Student: The target is a bacterial 3-dehydroquinate dehydratase, with this sequence: MKKILVLNGPNLNKLGLREPEVYGSATLHDLEMMLANALPDLKFEFVQSNHEGTLIDALQQAEQNGFDGIIANFGGFSHTSVAILDALKLVSLPKVEVHFSNIHAREEFRERSLTAREMDGVIAGFGADSYLLGVLAVQSLLEKRAGKE
The starting design is an 83-residue minibinder: MLDFSVEELEDNRIRIRLSKDDNKDQFIEFRIDEDDDDDISENLYRLFKVLFEIILSGDEDVDEDELLELAEEWAEKYKEAIR

Structure prediction before any mutation:
Amino acid sequence: MKKILVLNGPNLNKLGLREPEVYGSATLHDLEMMLANALPDLKFEFVQSNHEGTLIDALQQAEQNGFDGIIANFGGFSHTSVAILDALKLVSLPKVEVHFSNIHAREEFRERSLTAREMDGVIAGFGADSYLLGVLAVQSLLEKRAGKE
Amino acid sequence: MLDFSVEELEDNRIRIRLSKDDNKDQFIEFRIDEDDDDDISENLYRLFKVLFEIILSGDEDVDEDELLELAEEWAEKYKEAIR
Repeated sequence: MKKILVLNGPNLNKLGLREPEVYGSATLHDLEMMLANALPDLKFEFVQSNHEGTLIDALQQAEQNGFDGIIANFGGFSHTSVAILDALKLVSLPKVEVHFSNIHAREEFRERSLTAREMDGVIAGFGADSYLLGVLAVQSLLEKRAGKE
Repeated sequence: MLDFSVEELEDNRIRIRLSKDDNKDQFIEFRIDEDDDDDISENLYRLFKVLFEIILSGDEDVDEDELLELAEEWAEKYKEAIR
């Protein structure tokens, strides 16, 4: 059973709490349930933090903690954090960045995402479904790598 | 109404950019290996199927067989774009 790490950066713990008409009321808990229900053959662990160091530690420890792949929404850190960018360079696991769309602070975000250059893929603009698409992209990468072995 | 373009980016990355009703902020980027075959993995095909379900949500006339056909068409279009 493959194990996927789902990282959520700053402020994403407020997803869906006050604006159900924008996102269909999806919270981080609803997102976790959606992924588990859609992909029951995968095991997920979810980490949200407003702290850059916590996200870096999770990235650095992912492989030794038995994760097979990563999807990450770094929130505002995606265009500001050289530290997370550098941590991503150390990660050999399949890793896909996801974005809700305009939720990530600025409309220029996708062109100015610093961390995207170190990801195996980027999915943006599908709201909560960006996470589902991201996990499917990680699965595709895992299948491709297994076929090469 | 629904369309997509494929853009080649640096470092062997591909961007599939979607447009529907003038919304062009939806995209998927991924890195391809130079050794990639023409074969589409089951997970990539499944990704396209789910993508169509999301894009076409609220369309009462789209059923599972039509979604599968669309996914096959886009998979073929993607294969042609990366050649």
Where do they meet?

Tutor: The binder's third strand pairs with the target strand running from Gly121 to Ala124, beside a loop carrying Phe126. The binder's first helix lies along a target helix bearing Leu133, Leu136 and Ser140. Residues numbered above 100 are always the target's. All structures and binding effects here are computed, not measured. Each variant is compared with the incumbent, the best design so far.

Student: What do Leu18 to Ile, Gln26 to Gly and Ile28 to Leu do to the interaction?

Tutor: They are predicted to tighten it, making this the incumbent. Ile18 and Leu28 keep their predecessors' greasy contacts with the target's Phe126, and Leu28 retains Ile123. Gly26 gives up a hydrogen bond to the Gly125 backbone, while binder Arg31 gains a salt bridge with Asp120. Removing a side chain may let the strand settle better, but no swap is isolated.

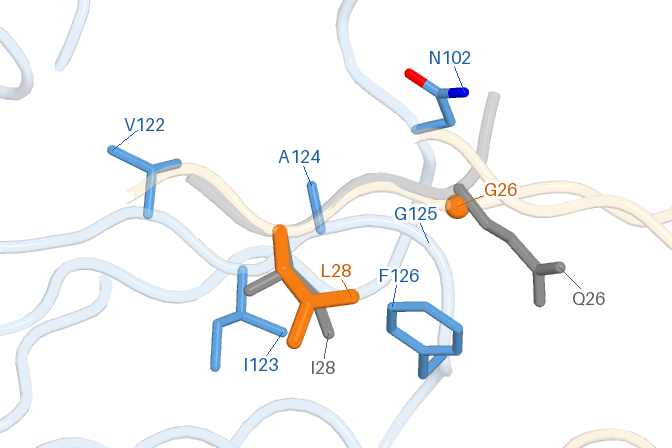
Gln26 to Gly and Ile28 to Leu near Ile123, Gly125 and Phe126, with old side chains gray, new ones orange and target residues blue. Here and below, any dashes link polar atoms that lie close in one sampled model; some don't hold up in repeat predictions, and the text doesn't count them.

Student: How would Leu28 to Met with Glu29 to Ile change engagement with the target?

Tutor: Predicted engagement is essentially unchanged, so the incumbent stays. Met28 keeps Ile123 but loses Phe126. Position 29 hydrogen-bonds to the target's Val122 through its backbone, which Ile supplies just as Glu does.

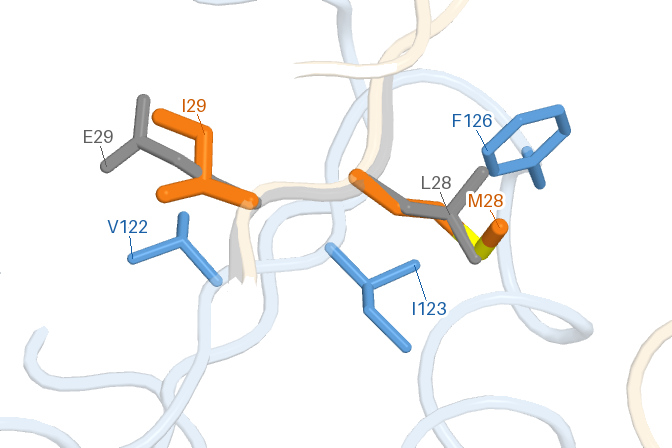
Leu28 to Met and Glu29 to Ile, with target Val122, Ile123 and Phe126.

Student: Would a variant with Arg15 to Gly and Phe27 to His bind less well?

Tutor: No, about as well in the prediction, and it isn't kept. Gly15 loses arginine's hydrogen bond to the target's His104. His27 covers less than Phe, which spans Asn102 to His104, Val122 and Ala124, but it still meets His104 and keeps the backbone bond to Ala124.

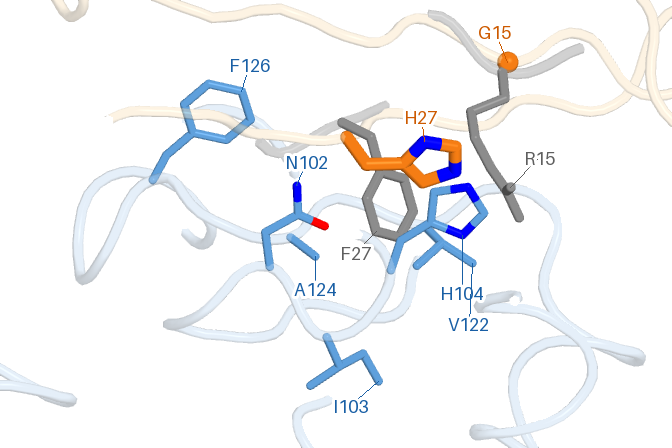
Phe27 to His and Arg15 to Gly, with target His104, Val122 and Ala124.

Student: What about Arg17 to Thr and Ser41 to Glu?

Tutor: They loosen the modelled interaction and are dropped. Arg17, on the second strand, only grazes the target, but Ser41, in the first helix, hydrogen-bonds to Ser140. Neither replacement holds a contact, and binder Arg31 loses Met119 and Asp120, suggesting a wider shift.

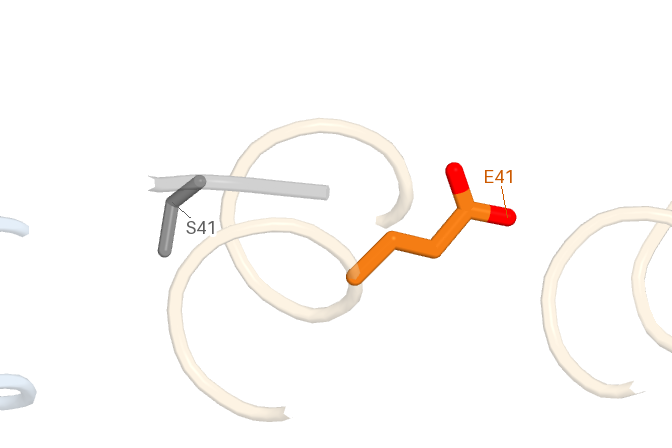
Ser41 to Glu, with the old binder laid onto the new pose and no target residue close enough to draw.

Student: How would Asp25 to Arg and Arg46 to His affect engagement?

Tutor: They leave computed engagement about level, so the incumbent stands. Position 25 trades a hydrogen bond with the target's Asn102 for contact with Phe126, and His46 rests against Leu136 as Arg does. Neither original side chain seems essential.

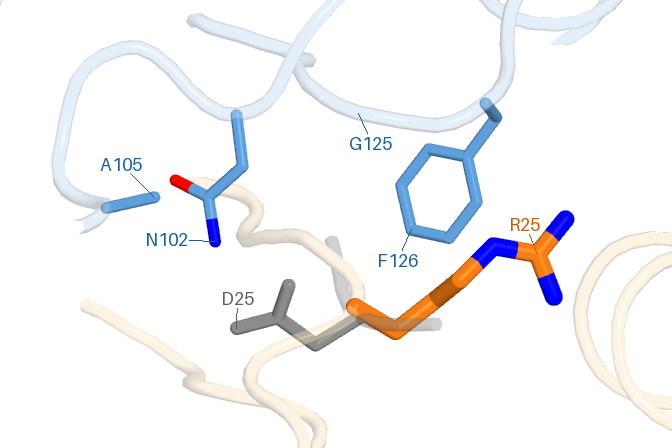
Asp25 to Arg, with target Asn102 and Phe126.

Student: Would Phe27 to Ala with Ile54 to Met bind less well than the incumbent?

Tutor: Yes, less well by prediction, so both are discarded. Ala27 keeps the backbone bond to Ala124 but loses all the ring's packing. Met54, in the first helix, retains the target's Asp129 and Leu133 and adds Leu132. The uncovered patch at 27 is the likelier cause, though Met54 could contribute.

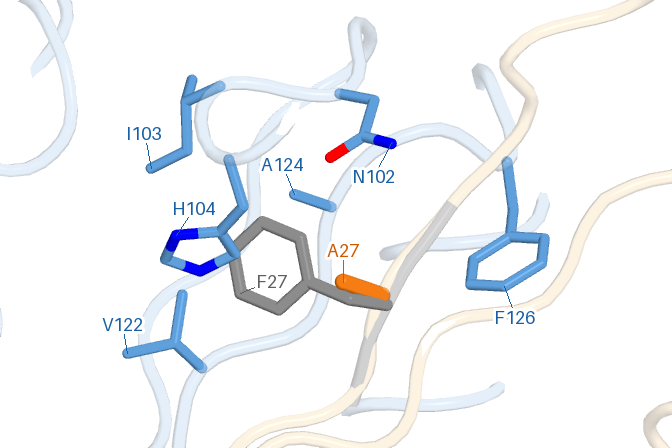
Phe27 to Ala, with target Ile103, His104, Val122 and Ala124.

Student: What do Asp25 to Asn and Phe27 to Ile do?

Tutor: Nothing notable; the predicted interaction holds and the incumbent remains. Asn25 preserves the hydrogen bond to the target's Asn102 without a charge. Ile27 reaches His104 and Ala124, suggesting that this position needs some bulk but not necessarily a ring.

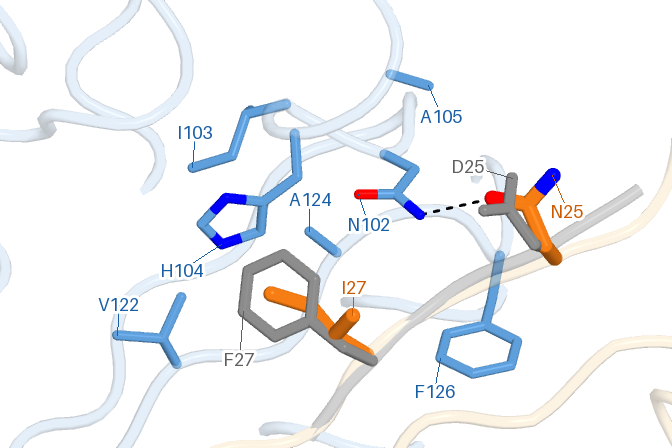
Phe27 to Ile and Asp25 to Asn, with target Asn102, His104 and Ala124.

Student: How would Asn43 to Tyr and Leu51 to Phe change engagement?

Tutor: They are expected to weaken it and aren't adopted. Both sit in the first helix. Tyr43 exchanges hydrogen bonds to the target's Gln139 and Glu143 for contact with Ser140 and Leu141, while Phe51 touches Phe126 and Leu133 as Leu does. Binder Arg31 loses its partners too, so the rings may be displacing the binder.

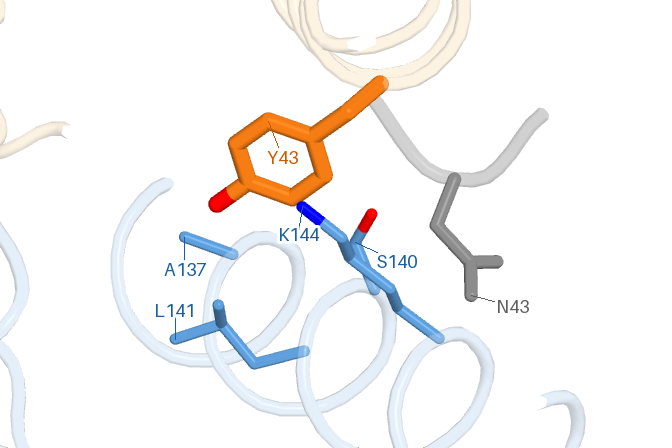
Asn43 to Tyr near target Ser140 and Leu141, with the old binder laid onto the new pose.

Student: Would Arg13 to Leu, Arg15 to Glu and Leu47 to Ala bind less well?

Tutor: Yes, predicted binding falls, and they are set aside. Leu13 cannot make arginine's hydrogen bonds to the target backbone at Arg117 and Met119. Glu15 only brushes His104, and Ala47 keeps Leu136 but falls short of Ala137. Since Gly at 15 is tolerated, I suspect 13 or 47, although the new negative charge could matter.

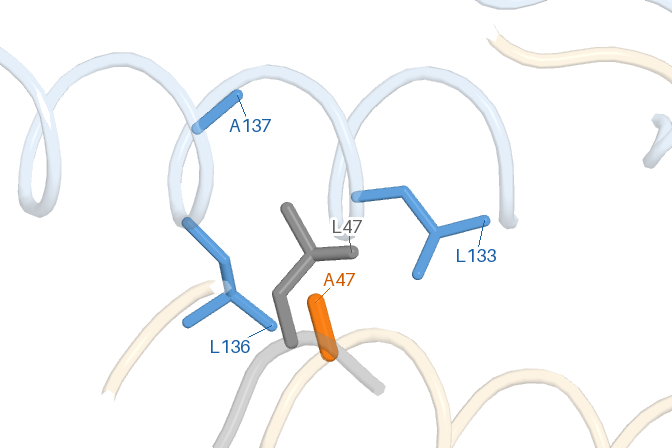
Leu47 to Ala, with target Leu133, Leu136 and Ala137.

Student: What do Asp25 to Val and Asn43 to Met do to the interaction?

Tutor: They tighten it in the model, giving a new incumbent. Both exchange hydrogen bonds for nonpolar contact: Val25 leans on the target's Phe126, and Met43 on Ala137 and Ser140. Binder Phe30 also comes against Gly121 and Ile123. Flexible methionine may fit where tyrosine's ring is awkward, but the credit belongs to the pair.

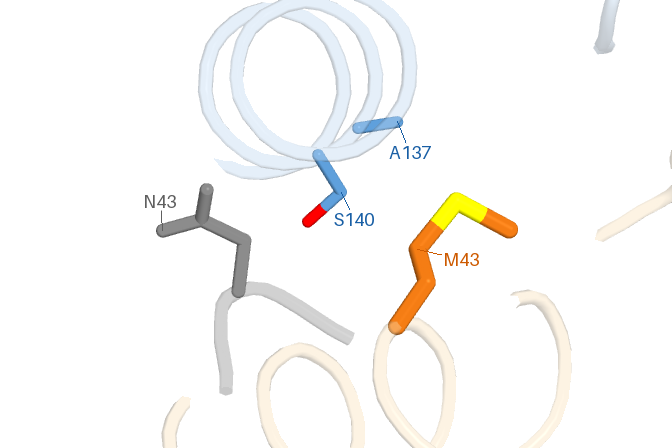
Asn43 to Met near target Ala137 and Ser140, with the old binder laid onto the new pose.

Student: How would Val25 to Ile and Gly26 to Pro alter engagement?

Tutor: They weaken predicted engagement, so Val and Gly stay. Ile25 leaves the target's Phe126, and its backbone bonds to Asn102. Pro26 presses against Gly125 and Phe126, which glycine only skims. Proline's rigid ring and missing backbone NH may suit this strand poorly.

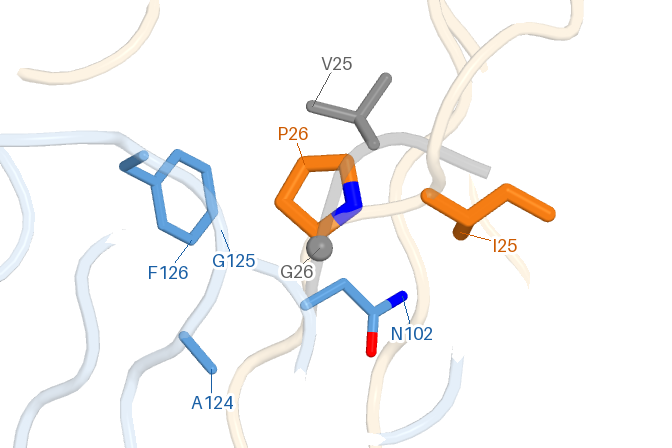
Gly26 to Pro and Val25 to Ile, with target Asn102, Gly125 and Phe126.

Student: Would Met1 to Gly with Asp37 to Lys bind less well?

Tutor: No, it is predicted to bind better and becomes the incumbent. Neither loop position holds a target contact before or after. Binder Asp39 gains a salt bridge with Lys144, perhaps because its acidic neighbourhood changes, but the contacts offer no direct explanation.

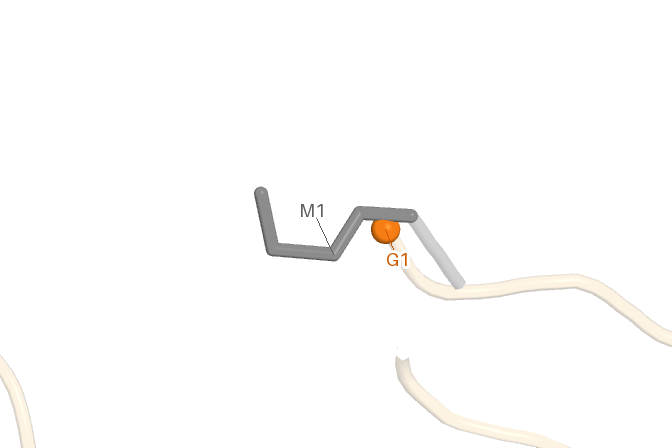
Met1 to Gly, with no target residue close enough to draw.

Student: What do Gly26 to Ala and Phe30 to Met do?

Tutor: They loosen the predicted interaction greatly and are rejected. Ala26 adds contact with the target's Gly125 and Phe126, while Val25 loses Phe126, hinting at crowding. Met30 gives up the ring's hold on Gly121, Ile123 and Ala137, which links the target's strand and helix. Either swap could be responsible.

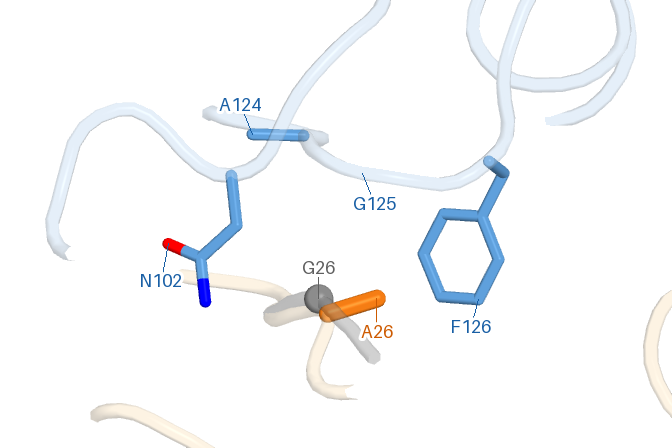
Gly26 to Ala, with target Ala124, Gly125 and Phe126.

Student: How would Met43 to Leu and Ile54 to Leu change engagement?

Tutor: Modelled engagement weakens, so neither is kept. Leu43 meets the same target residues as Met: Ala137, Ser140 and Leu141. Leu54 keeps Asp129 but loses Leu133. That loss may matter, as may branching at 43; equally greasy side chains can differ in fit.

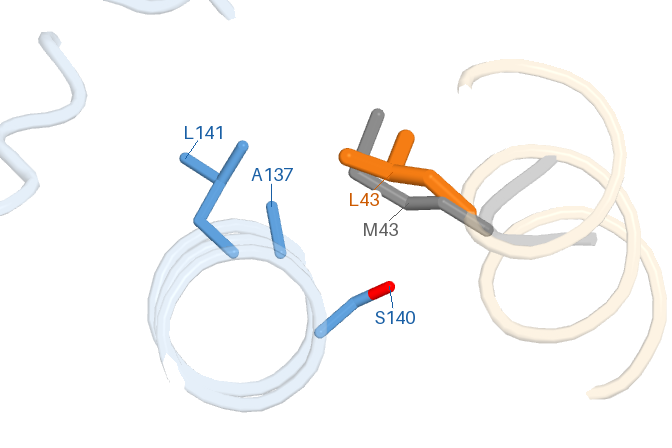
Met43 to Leu, with target Ala137, Ser140 and Leu141.

Student: Would Lys24 to Pro and Arg46 to Glu bind less well?

Tutor: No, about as well as computed, leaving the incumbent in place. Position 24, on the third strand, just grazes the target's Asn102 either way. Glu46 forfeits a hydrogen bond to Gln139 and a salt bridge with Glu143, perhaps cheaply because water competes for such bonds.

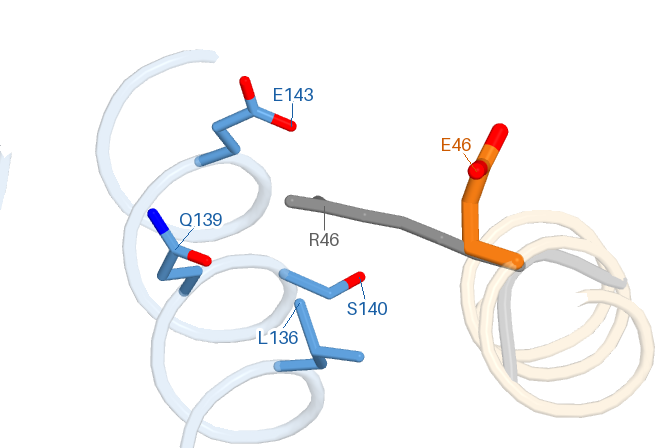
Arg46 to Glu, with target Gln139 and Glu143.

Student: What do Ile18 to Phe and Lys24 to Trp do to the interaction?

Tutor: They are predicted to loosen it sharply and are dropped. Phe18 still meets the target's Phe126 and Trp24 reaches Ala105, while binder Leu28 loses Phe126 and Asp39 its salt bridge. The large rings may crowd the site, though the contacts don't explain so big a fall.

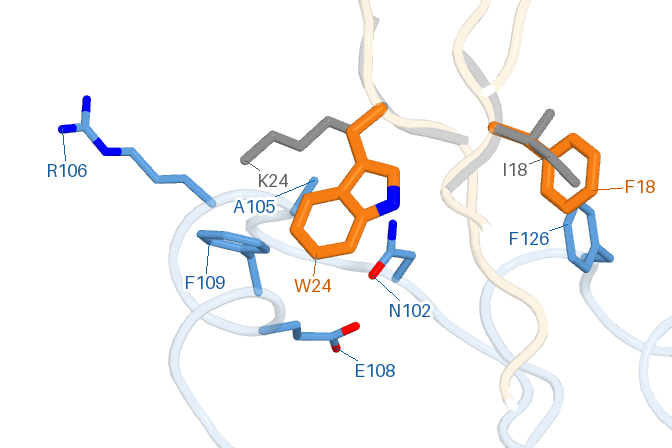
Lys24 to Trp and Ile18 to Phe, with target Asn102, Ala105 and Phe126.

Student: How would Ala75 to Val and Arg83 to Gln affect engagement?

Tutor: They strengthen predicted engagement and join the incumbent. Neither position, in the second helix and at the chain's end, holds a target contact. Binder Val50 gains Leu132 while Leu28 loses Phe126. The effect is presumably indirect, perhaps through the binder's own packing.

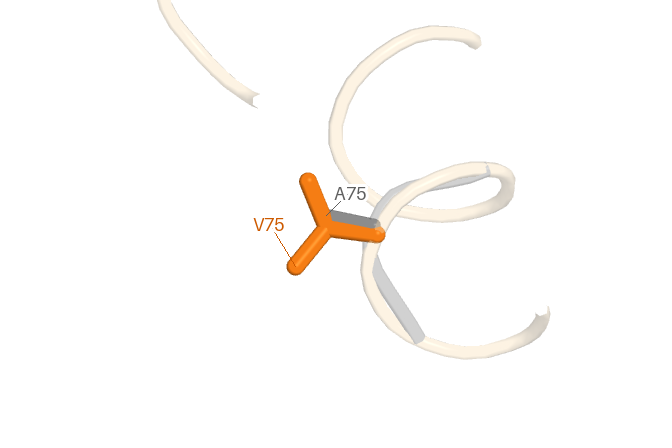
Ala75 to Val, with no target residue close enough to draw.

Student: Would Leu28 to Lys with Phe30 to Lys bind less well?

Tutor: Yes, far less well by prediction, so the incumbent stays. Leu28 and Phe30 both cover the target's Ile123, and burying charges there is probably costly. The variant cannot be placed reliably, so its new contacts are unknown.

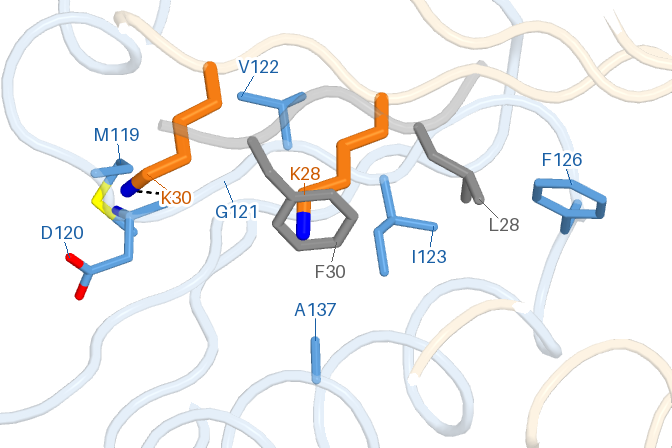
Phe30 to Lys and Leu28 to Lys, with target Gly121, Ile123 and Ala137.

Student: Which design is best overall?

Tutor: The incumbent, carrying Gly1, Ile18, Val25, Gly26, Leu28, Lys37, Met43, Val75 and Gln83. It is predicted to bind far better than the start, with a confidently modelled interface. Its sequence is: GLDFSVEELEDNRIRIRISKDDNKVGFLEFRIDEDDKDDISEMLYRLFKVLFEIILSGDEDVDEDELLELAEEWVEKYKEAIQ

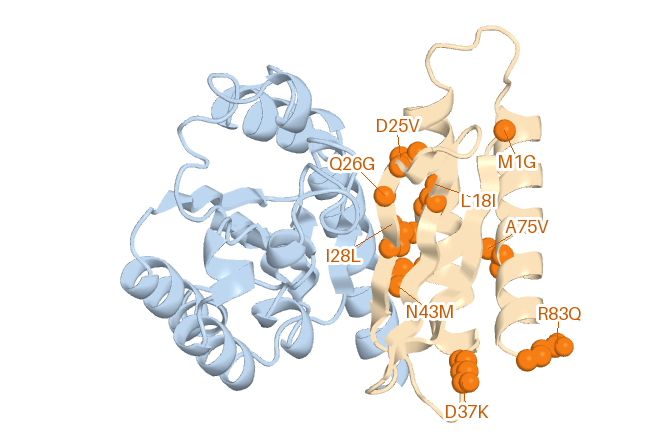
The whole final complex, target pale blue and binder pale orange, with side chains that differ from the start as orange spheres.

Student: So what does this target want from a binder?

Tutor: The predictions favor a strand whose backbone pairs with the target's Ala124, Val122 and Asp120, through binder positions 27, 29 and 31. They favor Gly at 26, some bulk at 27, and nonpolar cover for Ile123 from Leu or Met at 28 and Phe at 30. Ile18, Val25 and Leu51 surround the target's Phe126, while Met43, Leu47, Val50 and Ile54 supply medium-sized greasy side chains along its helix. The polar contacts of binder Arg15 and Arg46 appear dispensable.

Because the swaps come in groups, the cautions are inferences. The predictions argue against lysines at 28 and 30, Ala or Pro at 26, shrinking 27 or 47 to Ala, and large rings at 18 and 24 or at 43 and 51.